Biochemist: The target is an HMA domain-containing protein from Leadbetterella byssophila.

Target sequence: MKEPHPQLPELMQRIIFRTDPPSLLKLETLSIELKNVGISNFDVDFETCEISVVCPHVKSIQQVECALRKAGFKCPRLK

Starting antibody Fv, numbered sequentially along each chain: VH: QVQLKESGPGLVAPSQSLSITCTVSGFSLLFLNINWVRQPPGKGLEWLGMIQVLDDESYNSALKSRLSISKDNSKSQVFLKMNSLHTDDTARYYCARTYQLELAYWGQGTTLTVSS VL: DIQMTQSPASLSASVGETVTITCRASGNIGYHLAWYQQKQGKSPQLLVYYAYLLDDGVPSRFSGSGSGTQYSLKINSLQPEDFGSYYCQHADGSGYTFGGGTKLEIK

In silico complex, binder last:
């Protein structure tokens, strides 16, 4: 699949993070942290270790990364 | 391969309640987002709601008062319940799993007819 | 709540023709728009995501375009297998919304 359109950071976006392996404990914390920034719809792929979210604002990308780190994900990288 | 299969009562009388089951195989339900979508005969698709990881629920605002989605991870089953049925609720009901937040995997659907 | 208005509701075309289906959102949705194909008697299948990107295995004669509130699906050189219904769909942080659909029939 191709990279998203160049205007992605400035618009409401589906954002995919490649992470270390998810676990139930990390996801429980992640869900709480994402709700704190207004995000309730996220998706997890356990085979690829990817977490997808819809970010309502460009600022949300940094907040999602912060939420991942607070949940114990050590190397979240924007895909 | 992820597989989804809907099952339900087929025929229900108006004013009663509906329960449709989505059985998931090929992946653990524990970490999946499952969505319900319906399609009345000859009409378009209507999103009903979803249940996410850790049992967070979201619903179509027009139908929210009548809908309930729940799951049993040990049985790999998701349940759609709808109260106060009308003949307009006659439709094919699908469950669908997301991939990267898109509805990529769909069951074959099950038909519900609401009729006296 | 974002509403999706899809047009036309039905469309007749011949094999080999090019058709365009449009979808208008009630507010700016960025590129968070997908297109689905549903052949008669079958479940919907994802064609396009993020307004422009083809899902794996989708023929290159399909293309998506648009921005803001206006989006289009174009099908070049129609094939017999392309007839069926098409739906646009918006995803946001709380759920999903489908357009009303377009039935594409053989002329």
């Amino acid at each position: 699949m191709k990279e998203p359109h160049p205007q992605l950071p400035e618009l409401m976006q589906r954002i995919i993070f490649r992470t270390d392996p998810p676990s139930l404990l990390k996801l429980e914390t992640l869900s709480i942290e994402l709700k704190n920034v207004g995000i309730s719809n996220f998706d997890v792929d356990f085979e690829t270790c990817e977490i997808s979210v819809v970010c309502p604002h460009v600022k949300s990308i940094q907040q999602v990364e912060c939420a991942l780190r607070k949940a114990g994900f050590k190397c979240p990288r924007l895909k | 391969q992820v597989q989804l299969k809907e099952s339900g009562p087929g025929l229900v009388a108006p004013s009663q309640s509906l329960s449709i089951t989505c059985t998931v195989s090929g992946f653990s339900l524990l970490f999946l987002n499952i969505n319900w979508v319906r399609q009345p005969p000859g009409k378009g698709l209507e999103w009903l709601g979803m249940i996410q990881v850790l049992d967070d629920e979201s619903y179509n605002s027009a139908l929210k008062s009548r809908l309930s989605i729940s799951k049993d991870n040990s049985k790999s089953q998701v349940f759609l319940k709808m109260n106060s049925l009308h003949t307009d609720d006659t439709a094919r009901y699908y469950c669908a799993r997301t991939y990267q937040l898109e509805l990529a995997y769909w069951g074959q659907g099950t038909t519900l007819t609401v009729s006296s | 709540d974002i509403q999706m208005t899809q047009s036309p509701a039905s469309l007749s075309a011949s094999v080999g023709e090019t058709v365009t289906i449009t979808c208008r959102a009630s507010g700016n949705i960025g590129y968070h728009l997908a297109w689905y194909q549903q052949k008669q008697g079958k479940s919907p299948q994802l064609l396009v995501y993020y307004a422009y990107l083809l899902d794996d295995g989708v023929p290159s004669r399909f293309s998506g375009s648009g921005s803001g509130t206006q989006y289009s699906l174009k099908i070049n050189s129609l094939q017999p297998e392309d007839f069926g219904s098409y739906y646009c769909q918006h995803a946001d942080g709380s759920g999903y919304t489908f357009g009303g659909g377009t039935k594409l029939e053989i002329k």

Structural biologist: All structures and binding changes here are a model's predictions for each mutant, not measurements.

Biochemist: Can you tell me whether light-chain Gly30 to Tyr improves or worsens binding?

Structural biologist: Neither; it is predicted to be neutral. The glycine in CDR-L1 only grazes target Leu11, and the added ring finds no stable partner. The starting design remains the current lead.

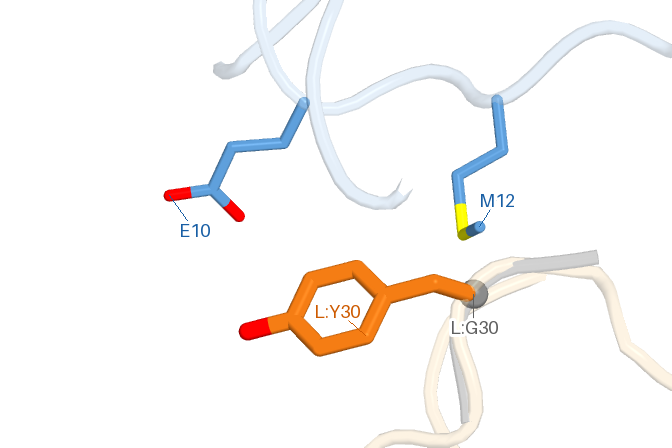
Light-chain Gly30 to Tyr near target Glu10 and Met12, with the old binder laid onto the new pose, the old residue gray, the new orange and the target's residues blue. Dashes in these pictures mark polar contacts in a single prediction; the text counts only contacts that most of the models share.

Biochemist: Would heavy-chain Phe31 to Tyr and Asp56 to Glu, with light-chain Tyr52 to Arg, be a step backward?

Structural biologist: No, the prediction is more like standing still. Either ring at heavy-chain 31 rests against target Leu24 and Phe46. Heavy-chain Glu56 keeps the salt bridge to target Lys35 but loses the hydrogen bond to target Ser31. Neither residue at light-chain 52 holds a contact.

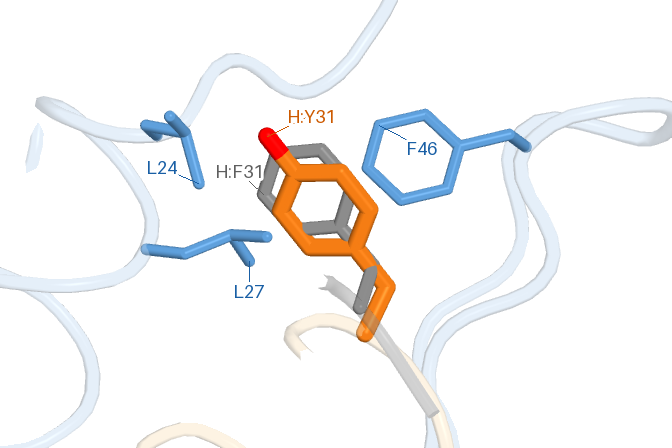
Heavy-chain Phe31 to Tyr, with target Leu24, Leu27 and Phe46.

Biochemist: Does light-chain Tyr52 to Phe enhance binding?

Structural biologist: No, predicted binding is unaltered. Unlike the tyrosine, the phenylalanine settles against target Pro4 and His5, but this contact near the target's N-terminus seems to add little.

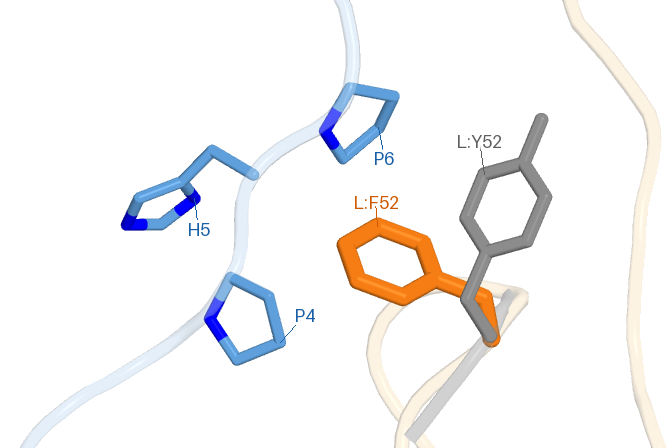
Light-chain Tyr52 to Phe, with target Pro4, His5 and Pro6.

Biochemist: Does heavy-chain Asp56 to Asn improve or worsen binding?

Structural biologist: Neither, in the model. This CDR-H2 position loses its salt bridge to target Lys35 and hydrogen bond to target Ser31. Elsewhere, heavy-chain Asn33 bonds to target Asp43 and heavy-chain Glu102 pairs with target Arg14. Either these compensate or the lost contacts matter little.

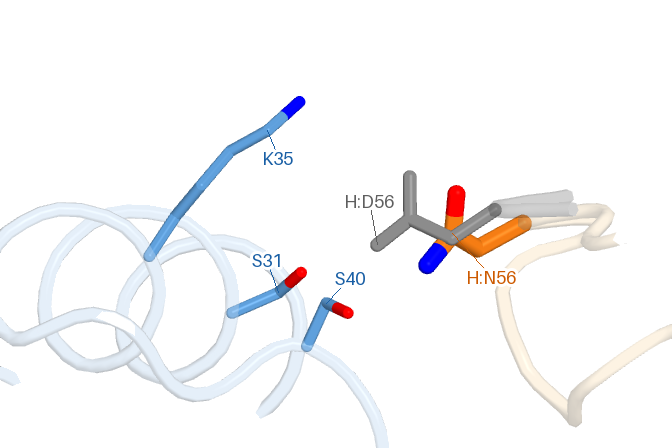
Heavy-chain Asp56 to Asn, with target Ser31, Lys35 and Ser40.

Biochemist: Would heavy-chain Leu101 to Val, with light-chain Tyr31 to Asn and Leu53 to Arg, set the binder back?

Structural biologist: No, it is predicted to hold its ground. The smaller valine in CDR-H3 still lies against the target's strands and keeps the backbone hydrogen bond to target Asp43, so it appears to do leucine's job. The two light-chain positions make little or no contact either way.

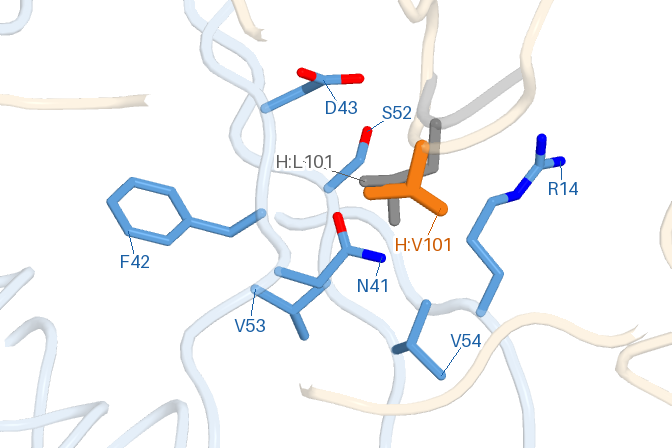
Heavy-chain Leu101 to Val, with target Arg14, Asn41 through Asp43 and Ser52 through Val54.

Biochemist: Does the mutant with light-chain Tyr31 to Phe, Leu53 to Ile and Tyr96 to Leu enhance binding?

Structural biologist: No, computed binding stays about the same. The two tyrosines only brush target Gln7 and Asn41, and none of the replacements engages the target, so there is probably little to lose.

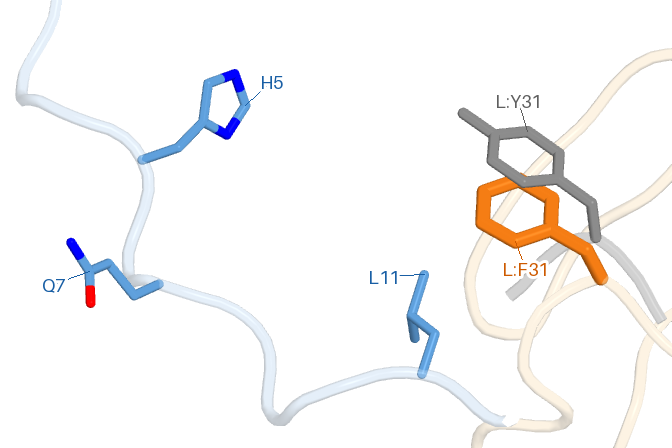
Light-chain Tyr31 to Phe, with target His5, Gln7 and Leu11.

Biochemist: Can you tell me whether light-chain Asp56 to Glu helps or hurts?

Structural biologist: Neither; it looks neutral in the prediction. The charge is conserved, and neither acid makes lasting contact from this CDR-L2 position.

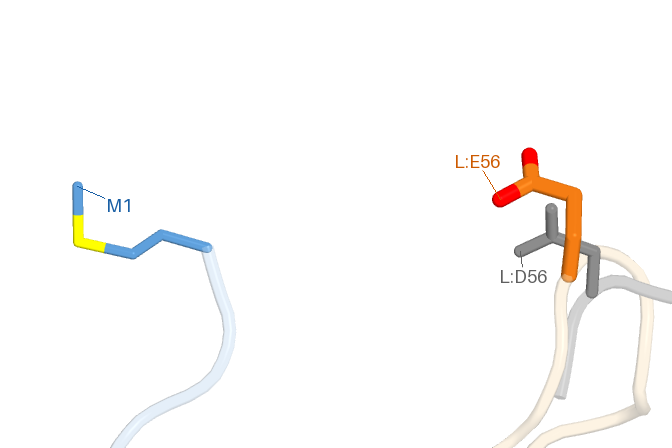
Light-chain Asp56 to Glu, with target Met1.

Biochemist: Would heavy-chain Asp56 to Glu alone be a step backward?

Structural biologist: No, modelled binding stands still. The longer acid still pairs with target Lys35, and the lost hydrogen bond to target Ser31 again looks dispensable.

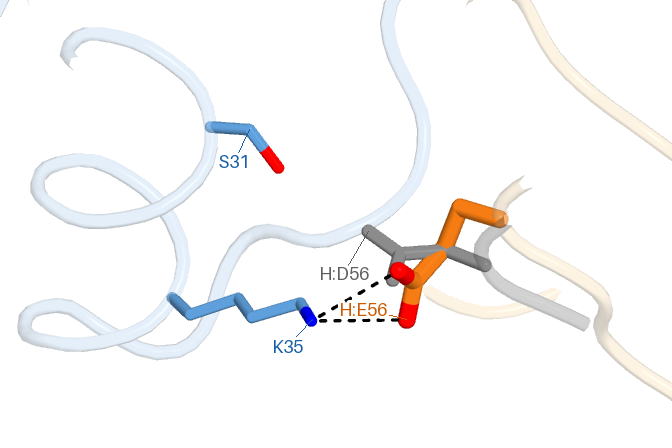
Heavy-chain Asp56 to Glu, with target Ser31 and Lys35.

Biochemist: Does heavy-chain Asn33 to Val, with light-chain Gly30 to Pro and Asp56 to Glu, enhance binding?

Structural biologist: No, it reduces predicted binding. The model cannot place this mutant reliably, so its contacts offer no explanation. Valine's side chain cannot replace asparagine's hydrogen bond to the backbone of target Phe42, and proline may constrain CDR-L1, but neither change is isolated.

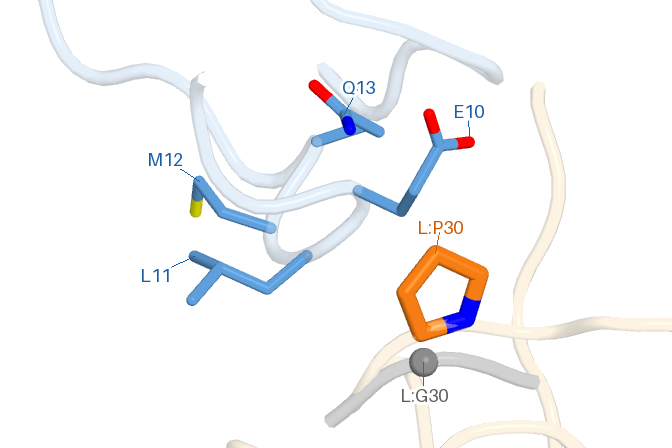
Light-chain Gly30 to Pro, with target Glu10, Leu11, Met12 and Gln13.

Biochemist: Does light-chain Leu53 to Ile alone improve or worsen binding?

Structural biologist: Neither, by the prediction. Leucine has no stable contact and its isomer merely skims target His5. The current lead is still the starting design.

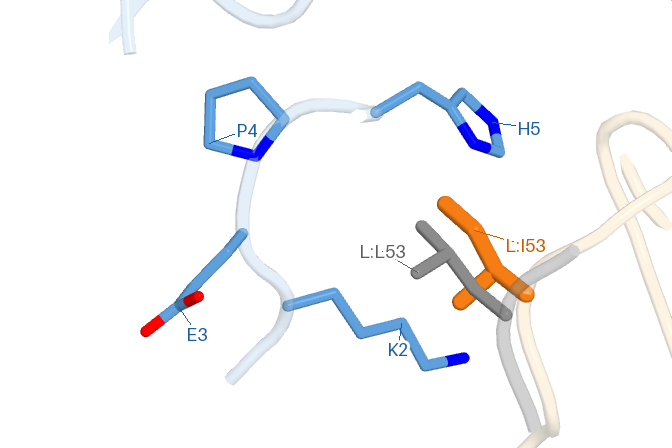
Light-chain Leu53 to Ile, with target Lys2, Glu3, Pro4 and His5.

Biochemist: Would heavy-chain Tyr99 to Phe, with light-chain His32 to Arg and Asp92 to Glu, be a step backward?

Structural biologist: Yes, predicted binding worsens. In the current lead, the histidine nestles against target Met12, Gln13, Arg14 and Val54, while the tyrosine and aspartate bond through their backbones to target Asp43 and Asn41, respectively. A long, positive arginine beside target Arg14 could be unfavorable, but with three changes and no trustworthy pose, that is conjecture.

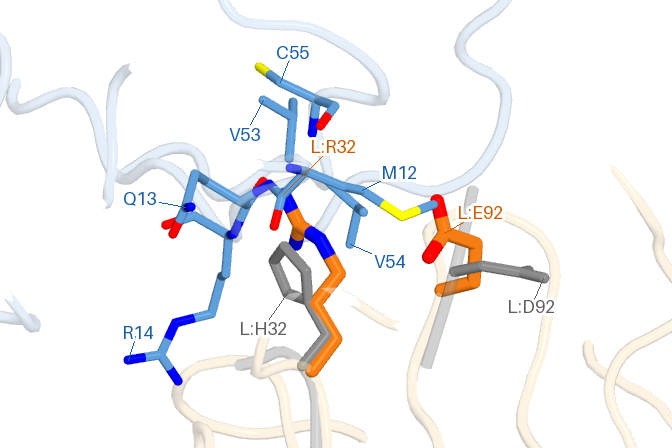
Light-chain His32 to Arg and Asp92 to Glu, laid onto the earlier design's pose, with target Met12 through Arg14 and Val53 through Cys55.

Biochemist: Does light-chain His32 to Asn enhance binding?

Structural biologist: Yes, it enhances predicted binding. Histidine's broad packing and its bonds to the target backbone give way to a hydrogen bond with target Arg14. That arginine also gains a salt bridge with heavy-chain Glu102, while losing contacts with heavy-chain Gln100 and light-chain Tyr49. The small, neutral amide may let it settle among better polar partners. This mutant becomes the current lead.

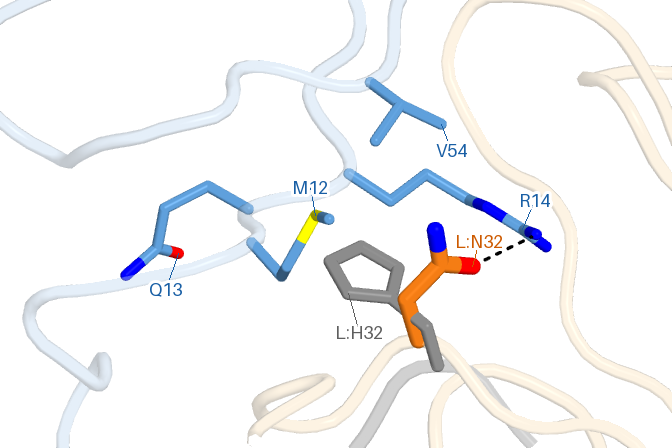
Light-chain His32 to Asn, with target Met12, Gln13, Arg14 and Val54.

Biochemist: Can you tell me whether heavy-chain Tyr99 to Arg, with light-chain Asp55 to Ser and Ala91 to Gly, improves or worsens binding?

Structural biologist: It improves predicted binding greatly. In the current lead, the tyrosine only grazes the acidic patch of target Asp43, Asp45 and Glu50; arginine brings a complementary charge and forms a salt bridge with target Asp45. Light-chain Gly91 gains a backbone hydrogen bond to target Arg14, perhaps because losing the methyl makes room. Light-chain 55 has no stable contact before or after. The credit cannot be divided, and all three changes join the current lead.

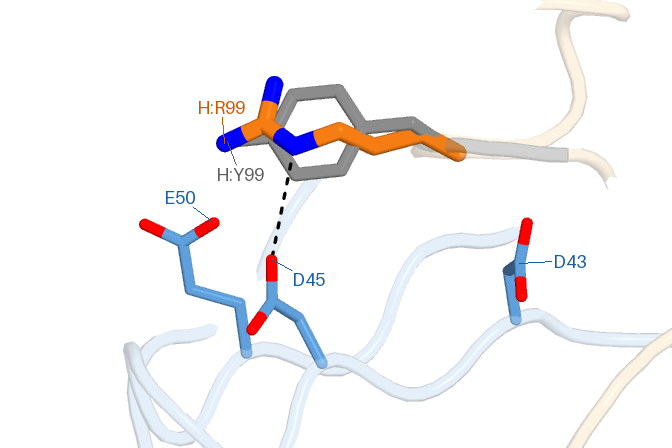
Heavy-chain Tyr99 to Arg, with target Asp43, Asp45 and Glu50.

Biochemist: Would heavy-chain Asn33 to Ser, with light-chain Asn28 to Tyr and Gly91 to Glu, set the binder back?

Structural biologist: Yes, predicted binding worsens sharply. The shorter serine loses the hydrogen bond to target Phe42's backbone, and the tyrosine finds no partner. Despite its charge, the glutamate forms no salt bridge with target Arg14, which loses its hydrogen bonds to both light-chain 91 and light-chain Asn32. Crowding is plausible, though the changes are not separated.

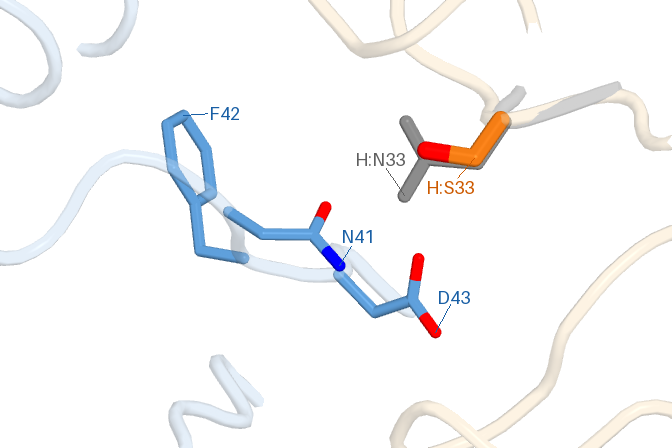
Heavy-chain Asn33 to Ser, with target Asn41, Phe42 and Asp43.

Biochemist: Does heavy-chain Leu101 to Phe enhance binding?

Structural biologist: No, it reduces modelled binding. The ring touches more of the target's strands, but leucine's backbone hydrogen bonds to target Arg14 and Asp43 disappear, as does heavy-chain Asn33's bond to target Phe42. The bulk probably shifts the loop, costing more than the extra packing returns.

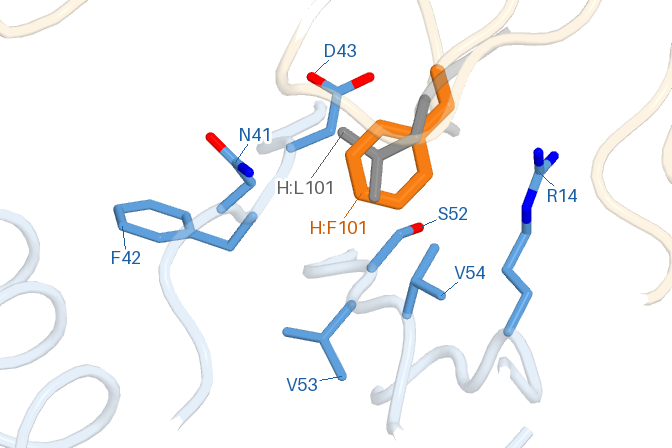
Heavy-chain Leu101 to Phe, with target Arg14, Asn41 through Asp43 and Ser52 through Val54.

Biochemist: Does heavy-chain Glu57 to Thr help or hurt?

Structural biologist: Neither; the prediction is neutral. This CDR-H2 position holds no contact with either side chain, and the current lead keeps its glutamate.

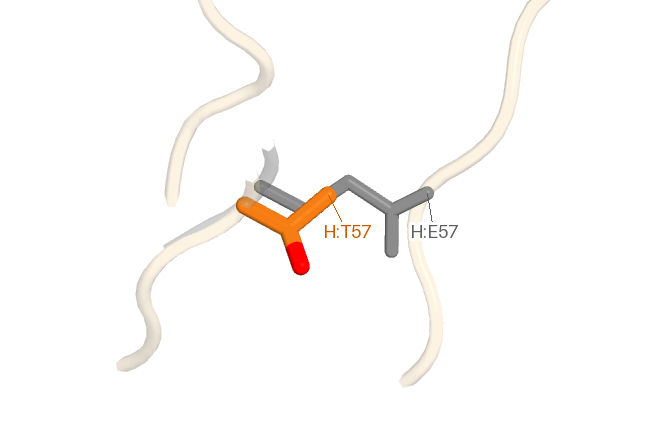
Heavy-chain Glu57 to Thr, with no target residue close enough to draw.

Biochemist: Would heavy-chain Thr98 to Ala be a step backward?

Structural biologist: Yes, a large one in the prediction. Threonine hydrogen-bonds to target Asp43, whereas alanine lacks the hydroxyl and loses contact. Heavy-chain Asn33 and Val53 also let go of target Phe42, and a new salt bridge from heavy-chain Arg99 to target Glu47 does not compensate. This single change suggests that the threonine helps seat the surrounding loops.

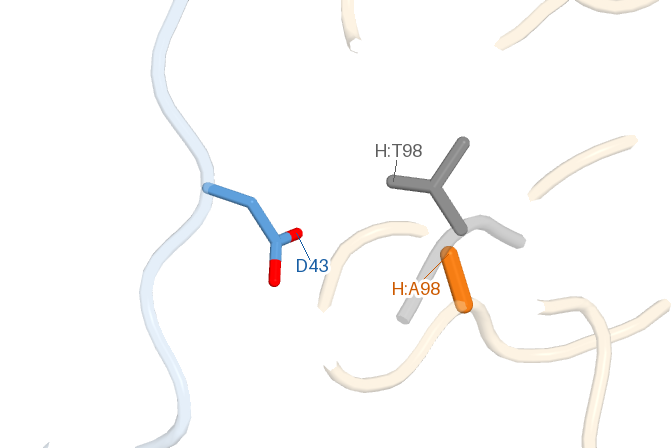
Heavy-chain Thr98 to Ala, with target Asp43.

Biochemist: Does the mutant with heavy-chain Leu101 to Phe and Glu102 to Asp, plus light-chain Gly30 to Tyr, enhance binding?

Structural biologist: No, predicted binding falls. The aspartate keeps the salt bridge to target Arg14, though not the packing, and the tyrosine leans on target Met12. The phenylalanine again lacks leucine's backbone hydrogen bonds and, given its effect alone, is the likeliest cause.

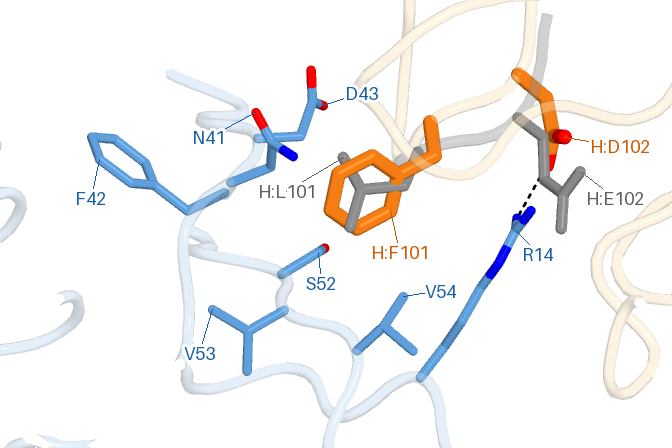
Heavy-chain Leu101 to Phe and Glu102 to Asp, with target Arg14, Asn41 through Asp43 and Ser52 through Val54.

Biochemist: Which design comes out best overall?

Structural biologist: The one carrying heavy-chain Tyr99 to Arg and light-chain His32 to Asn, Asp55 to Ser and Ala91 to Gly. It is predicted to bind far better than the start, with moderate confidence in its interface.

Its sequence is: VH: QVQLKESGPGLVAPSQSLSITCTVSGFSLLFLNINWVRQPPGKGLEWLGMIQVLDDESYNSALKSRLSISKDNSKSQVFLKMNSLHTDDTARYYCARTRQLELAYWGQGTTLTVSS VL: DIQMTQSPASLSASVGETVTITCRASGNIGYNLAWYQQKQGKSPQLLVYYAYLLSDGVPSRFSGSGSGTQYSLKINSLQPEDFGSYYCQHGDGSGYTFGGGTKLEIK

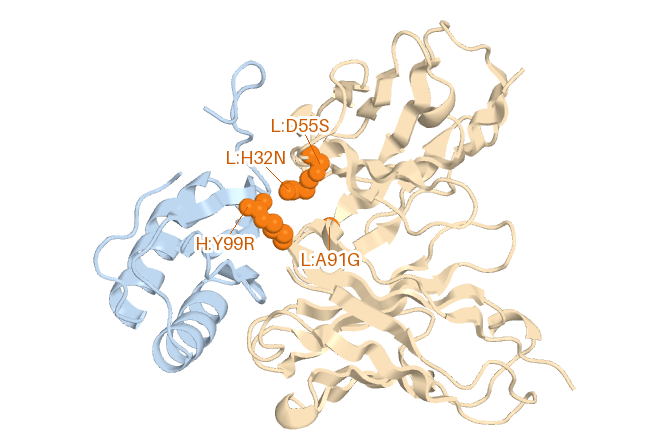
The final complex, with the target pale blue, the binder pale orange and side chains that differ from the start as orange spheres.

Biochemist: What does this target want from a binder?

Structural biologist: The predictions favor a CDR-H3 hydrogen-bonded to the target's strands. On the heavy chain, that means threonine at 98 for target Asp43, a modest aliphatic residue at 101 that preserves backbone bonding, and probably arginine at 99 for target Asp45. They also favor surrounding target Arg14 with a small amide at light-chain 32, glycine at light-chain 91 and an acid at heavy-chain 102, although only the amide's benefit is isolated. Alongside, an aromatic ring at heavy-chain 31 covers target Leu24 and Phe46, and heavy-chain Asn33 holds the backbone of target Phe42.

The predictions argue against alanine at heavy-chain 98 and phenylalanine at heavy-chain 101. Less certainly, they disfavor replacing heavy-chain Asn33 or putting long, charged side chains at light-chain 32 or 91. Extra contact with the target's N-terminus, or adjusting the partner of target Lys35, brings no predicted gain.